# Designing a minibinder against a Rothia HMA domain-containing protein

The target is an HMA domain-containing protein from Rothia.

Target sequence, possibly a single domain of the protein: MSTTTVKATGLTCNHCAMSVSEEVSEVPGVTGVTVDVVKDGVSTVTIEHEGTLNTQAVADAIVEAGFTPAV

Starting binder: SERRRENATIGNRFVLAAVELLENNGFSSEIVDRLYEDGMRKVKAAAAEASVDRVIRTLDELLRDFLAAGPSEDVAARLRRMHDDAVRALLQ

Predicted complex (target, then binder):
């Protein structure tokens, strides 16, 4: 069990968090996703996973969810 | 594919913005959640076909669904503008 955090911008509400969680959960190895929404700021996506997390796939998932991955 | 991802992104943004607008304008959580779930499902199915035409038809259907929920004329006009913007983005 490992935990990785990534940042994203553009999230405003709970449905935004749900969209991100759904798309990121499809990345291989992901076992849990928690999203801390910061409206008009930088939100934190906390990912629980087994094995090595493909961070490009996570970034792609965030874009597909409708938002912008950040540093 | 890259095109499927782009189409999904645009559709997802439209659904999310629309349900947020409705939620901020007095619609119940039950109605908003249902519109969110149905909208996201339809966008995912349409985007998987890698056809801009199919995604546009889906956004047209979703606009009708959002308007059928009975928003005020001001909110309805905003939904139509958001829809037109999403279609424009799909065609670029």
């Amino acid at each position: 069990m490992s935990t990785t955090t990534v940042k994203a911008t553009g999230l405003t509400c709970n449905h935004c968090a749900m969209s991100v969680s759904e798309e990121v959960s499809e990345v291989p190895g992901v076992t849990g996703v928690t999203v801390d929404v910061v409206k008009d700021g930088v939100s934190t996506v906390t990912i629980e996973h087994e094995g090595t997390l493909n961070t490009q796939a996570v970034a792609d998932a965030i874009v597909e969810a409708g938002f912008t991955p950040a540093v | 594919s890259e095109r499927r991802r782009e189409n999904a992104t645009i559709g997802n943004r439209f659904v999310l913005a629309a349900v947020e607008l409705l939620e901020n304008n007095g619609f119940s959580s039950e109605i908003v959640d249902r519109l969110y779930e149905d909208g996201m499902r339809k966008v995912k199915a349409a985007a998987a076909e890698a056809s801009v035409d199919r995604v546009i038809r889906t956004l047209d259907e979703l606009l009708r669904d959002f308007l059928a929920a009975g928003p005020s004329e001001d909110v309805a006009a905003r939904l139509r503008r958001m829809h037109d913007d999403a279609v424009r983005a799909l065609l670029q």

Every verdict on binding here comes from a prediction, and the structures too are computed rather than measured.

## Binder helix 1 and the target surface around His15 and Val63

Trial 1 makes two substitutions in the starting binder, Leu16Ile and Glu23Lys, both on helix 1. Leu16 rests against the target's His15, Ser19 and Phe67, while Glu23 only grazes His15. Predicted binding is reduced, so the starting design remains the incumbent, the best design so far. Ile16 keeps target His15 and Phe67 but loses Ser19, and Lys23 finds no lasting partner. Binder Glu20 trades its hydrogen bond to target Thr12 for one to His15 and settles against Cys13, and binder Arg5 gains a salt bridge to target Asp60. Either the altered branching or the charge reversal could be responsible.

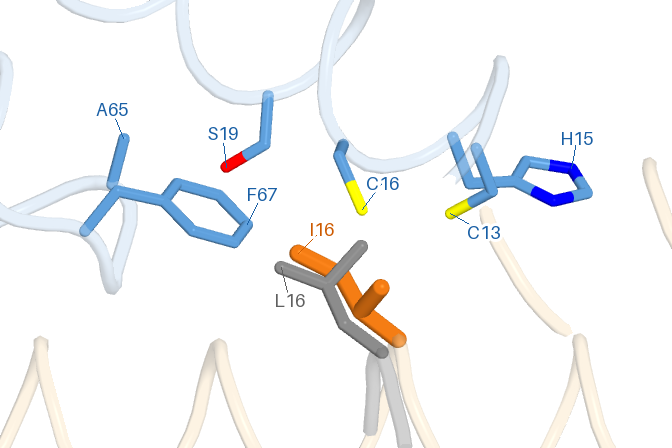
Leu16Ile with the old side chain in gray, the new one in orange, and target residues, including His15, Ser19 and Phe67, in blue. Here and below, any dashes link polar atoms that lie close in one sampled model; only those that persist from model to model count as bonds in the text.

Trial 2 is Thr9Ile on helix 1. Thr9 lies against target Val63 and hydrogen bonds to its backbone. The modelled interface deteriorates sharply, and the variant cannot be placed reliably on the target. Isoleucine is branched at the same carbon as threonine but is larger and has no hydroxyl, so the lost hydrogen bond is a likely cause, perhaps along with crowding.

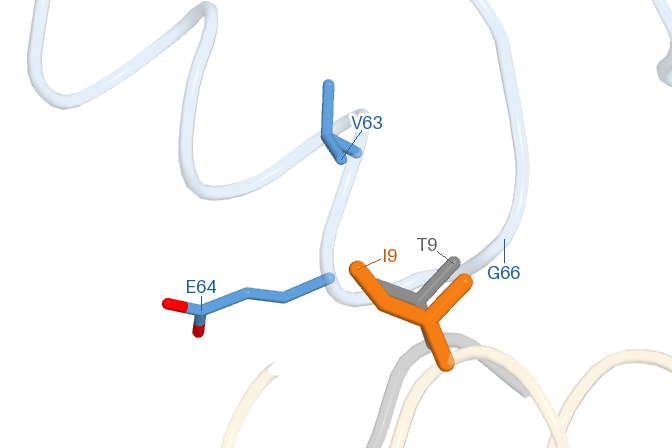
Thr9Ile beside target Val63, Glu64 and Gly66.

Trial 3 tests Glu23Gln, at the helix 1 position that just brushes target His15. Predicted binding is essentially unchanged, and the substitution is not kept. Gln23 makes only glancing contact with target Cys13, Asn14 and His15. Glutamine preserves the shape of glutamate without its charge, which suggests that a negative charge contributes little at this edge.

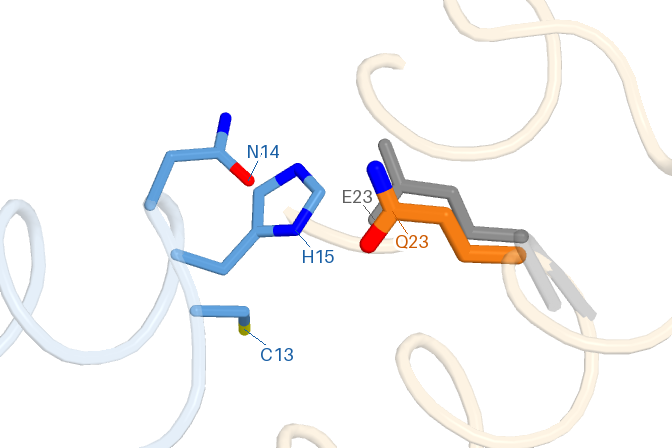
Glu23Gln near target Cys13, Asn14 and His15.

## Contacts along the target's backbone and loops

Trial 4 combines Thr9Arg with Tyr36Lys. Thr9 supplies the hydrogen bond to target Val63, and Tyr36, on binder helix 2, leans on target His15 and Met18 while bonding to the backbone of Ser19. The pair underperforms badly in silico. No dependable bound structure emerges, so the reason has to be inferred: each substitution replaces a hydroxyl-bearing residue with a long, flexible cation, and either might be enough to upset the fit.

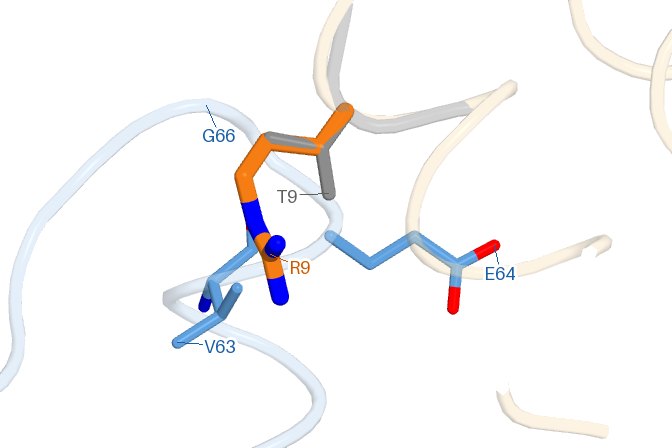
Thr9Arg, overlaid on the incumbent's pose, with target Val63, Glu64 and Gly66.

In trial 5, helix 1 receives Arg5Phe and Asn12Tyr. Arg5 lies along the target's Asp60 and Glu64, and Asn12 hydrogen bonds to the backbone of that glutamate. Predicted binding is greatly reduced, and the binder's position becomes uncertain. Phenylalanine offers an acidic patch no complementary charge, and tyrosine is probably too long to reproduce the asparagine's bond. The two effects cannot be separated here.

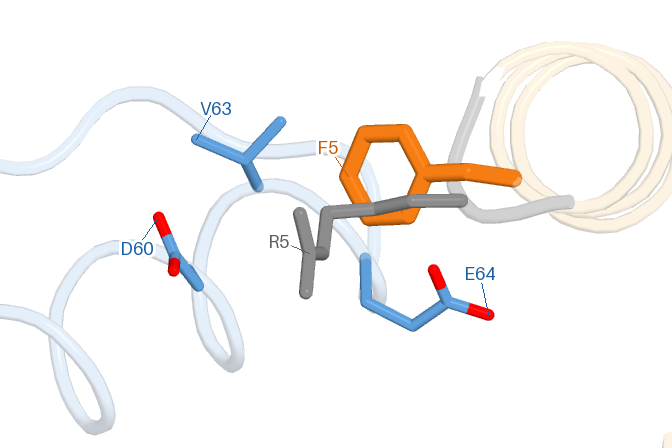
Arg5Phe next to target Asp60, Val63 and Glu64.

Trial 6 makes the single substitution Glu20Asn on helix 1, where the glutamate hydrogen bonds to Thr12 in a target loop. The result is a severe deterioration of the modelled interface, with no trustworthy contacts to inspect. Asparagine is polar too, but it is neutral and one carbon shorter, so this position seems to need glutamate's reach, its charge, or both.

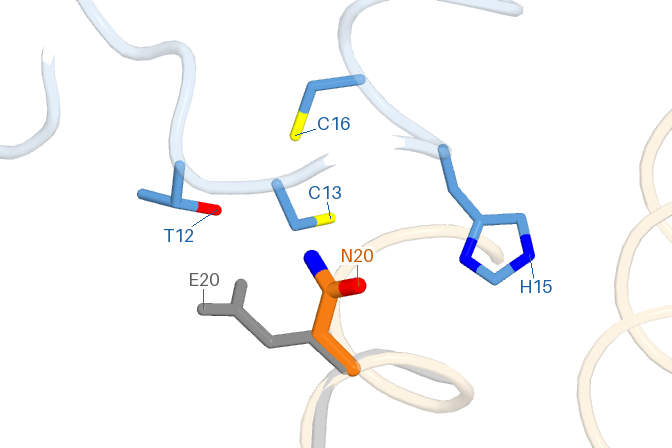
Glu20Asn, superimposed on the incumbent's pose, with target Thr12, Cys13, His15 and Cys16.

Trial 7 pairs Ala8Gly with Leu16Ala. Ala8, on helix 1, sits against target Glu64, and Leu16 covers target His15, Ser19 and Phe67. This variant underperforms by a wide margin in silico and has no well-defined binding mode. Both substitutions remove nonpolar surface from the binding face, and glycine also tends to loosen a helix, so poorer packing and a less stable helix are both plausible.

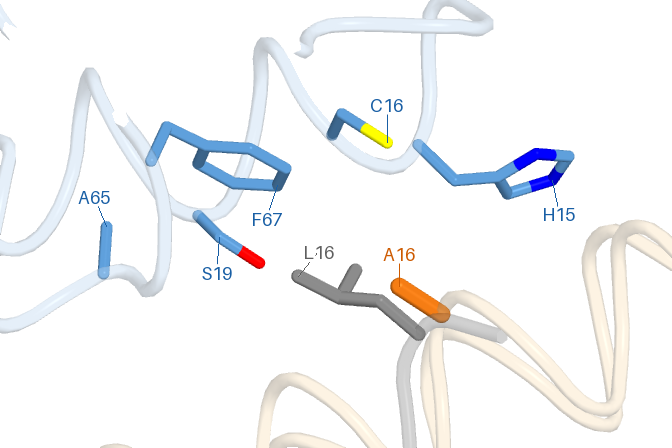
Leu16Ala among target His15, Cys16, Ser19, Ala65 and Phe67.

## The flanks of helix 1 and the face of helix 2

Trial 8 introduces Glu6Arg on helix 1, where Glu6 has no persistent contact with the target. The modelled interface improves, and this variant becomes the incumbent. Arg6 does not engage the target either, but its neighbour Arg5 now forms a salt bridge with target Asp60. Removing an adjacent negative charge may free Arg5 for that pairing, and a more positive helix should suit the acidic patch. The same bridge appears in trial 1, however, so it does not guarantee a gain.

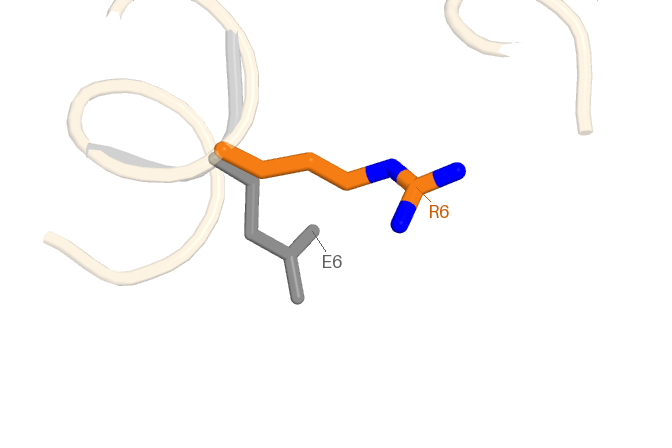
Glu6Arg on the binder, with no target residue near enough to draw.

Trial 9 adds Val32Tyr and Tyr36Lys, both on helix 2, to the Arg6 incumbent. Val32 touches target His15, as does Tyr36, which also contacts Met18 and the Ser19 backbone. Predicted binding is reduced drastically, and no convincing complex forms in the model. A tyrosine at position 32 may crowd the histidine, while lysine at 36 lacks a flat ring to lay against it. Tyr36Lys is shared with trial 4, which makes it a suspect without isolating it.

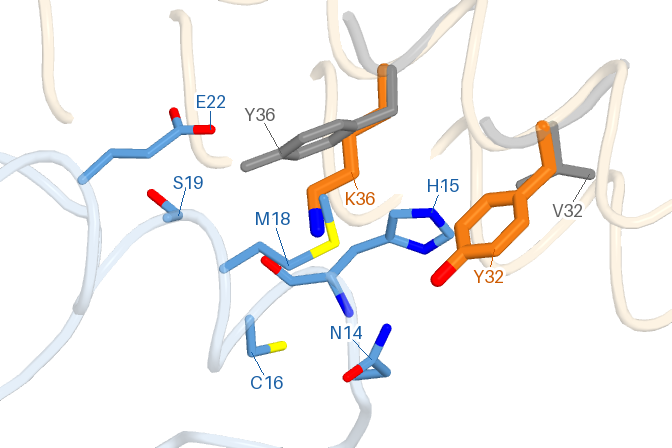
Val32Tyr and Tyr36Lys, laid onto the incumbent's pose, with target residues including His15, Met18 and Ser19.

Trial 10 brings together Val19His on helix 1 and Val32Asn on helix 2. Val19 skims target His15, and Val32 presses against it. The modelled interface deteriorates steeply, leaving the bound arrangement unresolved. Both substitutions put polar groups in place of small hydrophobic ones, which could spoil the surface that receives the target histidine or disturb the packing between the binder's helices.

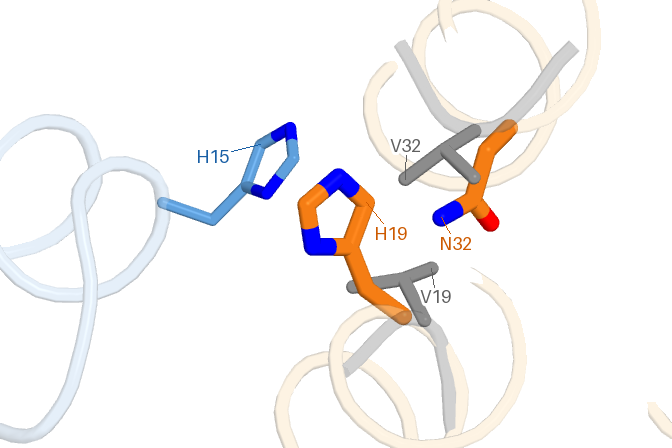
Val19His and Val32Asn, overlaid on the incumbent's pose, around target His15.

Trial 11 consists of Arg5Lys and Tyr36Ser. In the incumbent, Arg5 contacts target Glu64 and forms the salt bridge to Asp60, and Tyr36 spans target His15, Met18 and Ser19. In silico the variant underperforms heavily, with no reliable docking geometry. Serine keeps a hydroxyl but has neither the ring nor the reach of tyrosine, and lysine keeps the charge but lacks arginine's broad guanidinium group. Losing the ring is an explanation that would also fit trials 4 and 9.

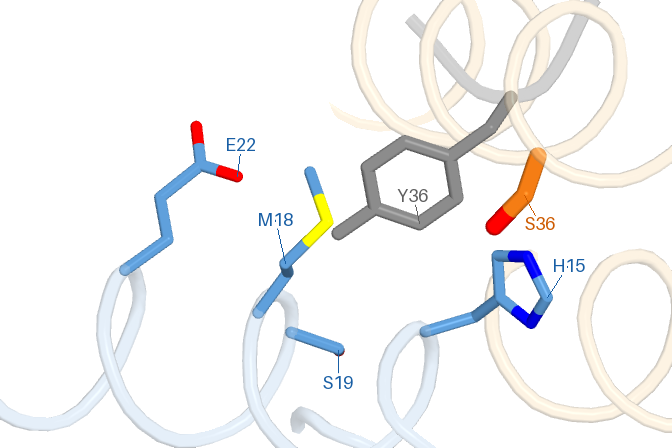
Tyr36Ser facing target His15, Met18, Ser19 and Glu22.

Trial 12 couples Arg5Lys with Leu16Ala, changing the arginine that pairs with target Asp60 and the leucine that sits on target His15, Ser19 and Phe67. A large reduction in predicted binding follows, and the model cannot settle where the binder belongs. Alanine probably leaves a gap where leucine meets the target, consistent with trial 7. Arg5Lys also features in trial 11, though, so neither substitution can be cleared.

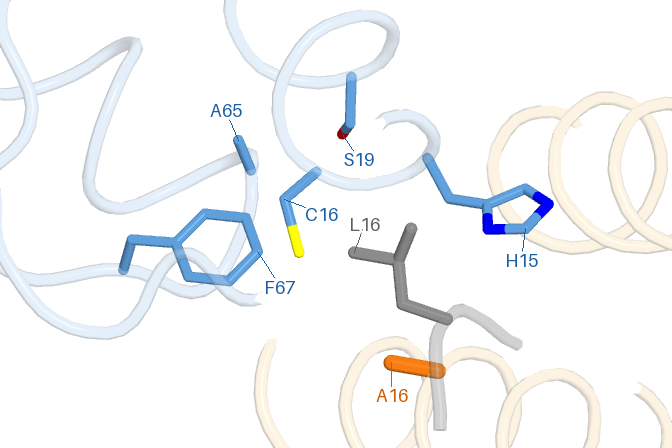
Leu16Ala opposite target residues including His15, Ser19 and Phe67.

## The helices behind the interface

Trial 13 makes Val55Met on helix 3 and Met82Ile on helix 4. Neither original residue is in steady contact with the target. The variant outperforms the incumbent in silico and replaces it, so both substitutions are carried forward with Arg6. The new side chains also make no lasting target contact, so the contacts do not explain the gain. A change in the binder's internal packing is possible, but neither substitution can be credited alone.

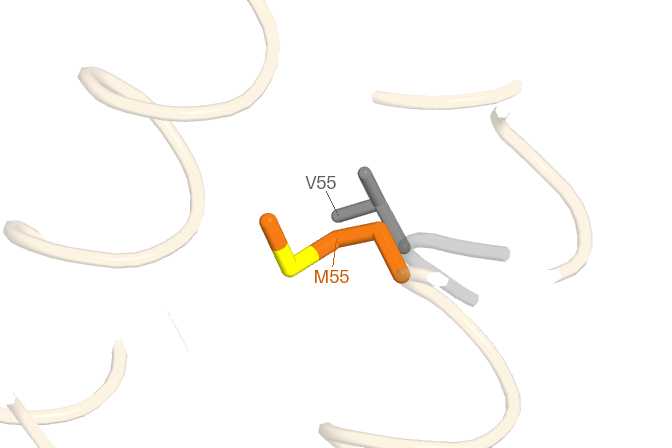
Val55Met on the binder, with no target residue close enough to show.

## Helix 1 from Arg4 to Glu20

Trial 14 is Arg4His, near the beginning of helix 1. In the current incumbent, Arg4 forms a salt bridge with target Glu64. Predicted binding is reduced, and the arginine stays. His4 has no stable contact with the target, probably because histidine is shorter and mostly uncharged at neutral pH, which makes it a poor partner for that carboxylate.

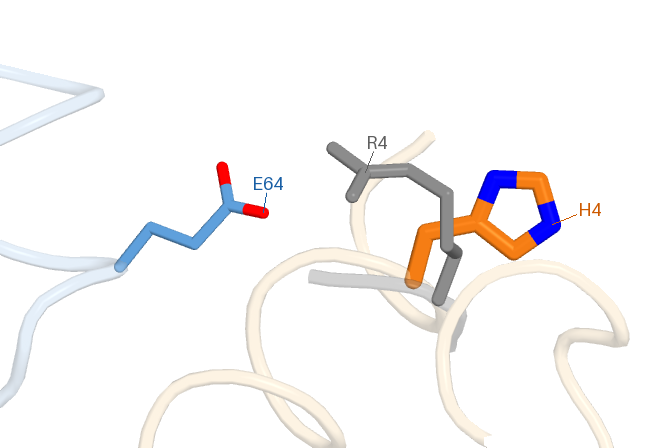
Arg4His alongside target Glu64.

Trial 15 applies Leu16Met and Glu20Lys. Leu16 nestles against target His15, Ser19 and Phe67, and Glu20 holds the hydrogen bond to target Thr12. Here the modelled interface deteriorates greatly, and no credible placement remains. Lysine reverses the charge and cannot accept a hydrogen bond as glutamate does. Together with trial 6, this points to a need for the carboxylate, although the more flexible methionine may contribute.

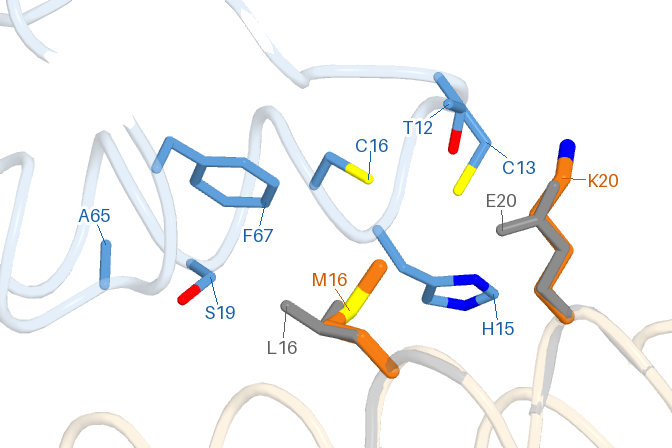
Leu16Met and Glu20Lys, superimposed on the incumbent's pose, with target residues including Thr12, His15, Ser19 and Phe67.

Trial 16 tests Leu16Ile alone, replacing the leucine that contacts target His15, Ser19 and Phe67. Predicted binding is about the same, so the incumbent stands. Ile16 now rests on target Cys16 and Phe67. Elsewhere, binder Val19 closes onto target His15, binder Glu20 meets target Cys13, and binder Tyr36 gains a hydrogen bond to target Glu22. The interface apparently adjusts to a hydrophobic residue of equal size. That casts suspicion on Glu23Lys in trial 1, perhaps for its positive charge since glutamine is tolerated, though the two trials start from different incumbents.

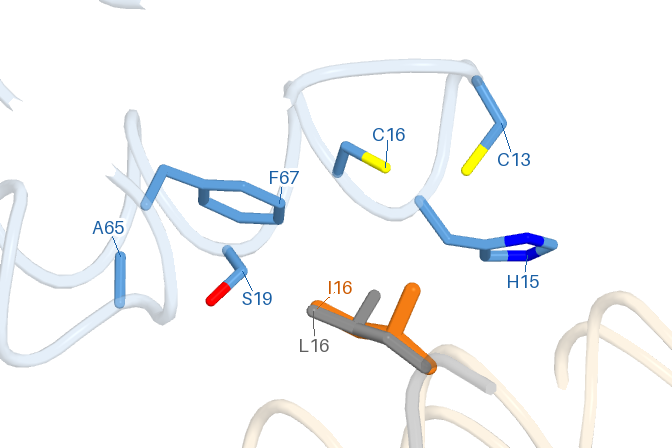
Leu16Ile with target residues including Cys13, His15, Cys16 and Phe67.

## The interface as a whole

The best design carries Glu6Arg, Val55Met and Met82Ile, and it far outperforms the starting binder in silico, although none of these residues steadily touches the target.

Final binder: SERRRRNATIGNRFVLAAVELLENNGFSSEIVDRLYEDGMRKVKAAAAEASVDRMIRTLDELLRDFLAAGPSEDVAARLRRIHDDAVRALLQ

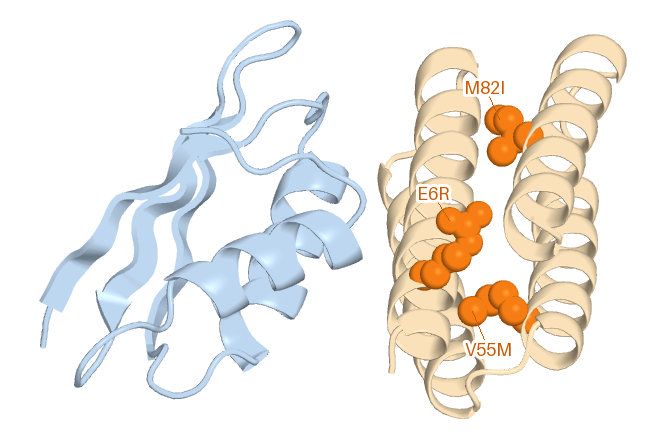
The final complex, with the target in pale blue, the binder in pale orange, and side chains that differ from the start as orange spheres.

Opposite the target's Asp60 and Glu64, the predictions favor positive charge, with arginines at binder positions 4 and 5 forming salt bridges and another beside them at 6. Further along helix 1, single substitutions support Thr9 for bonding to the backbone of target Val63 and Glu20 for reaching target Thr12.

Around target His15, Met18 and Phe67, the predictions favor hydrophobic cover from the binder: leucine or isoleucine at 16, valines at 19 and 32, and tyrosine at 36. Apart from the tolerance of isoleucine, that evidence comes from paired substitutions, as does the case for binder Ala8 and Asn12 against target Glu64.

Binder Arg13, Asp33 and Lys44 make modelled polar contacts with target Gly66, His15 and Glu26, respectively, but their importance is untested. So is the effect of binder Glu37 lying near the like-charged target Glu22.

The predictions argue against removing the hydrogen-bonding groups at binder positions 9 and 20 or the charge at 4. More tentatively, they disfavor lysine at 23 and shrinking the side chains around target His15 or making them more polar. They favor preserving that contact face while adjusting the nearby charge and the residues behind it.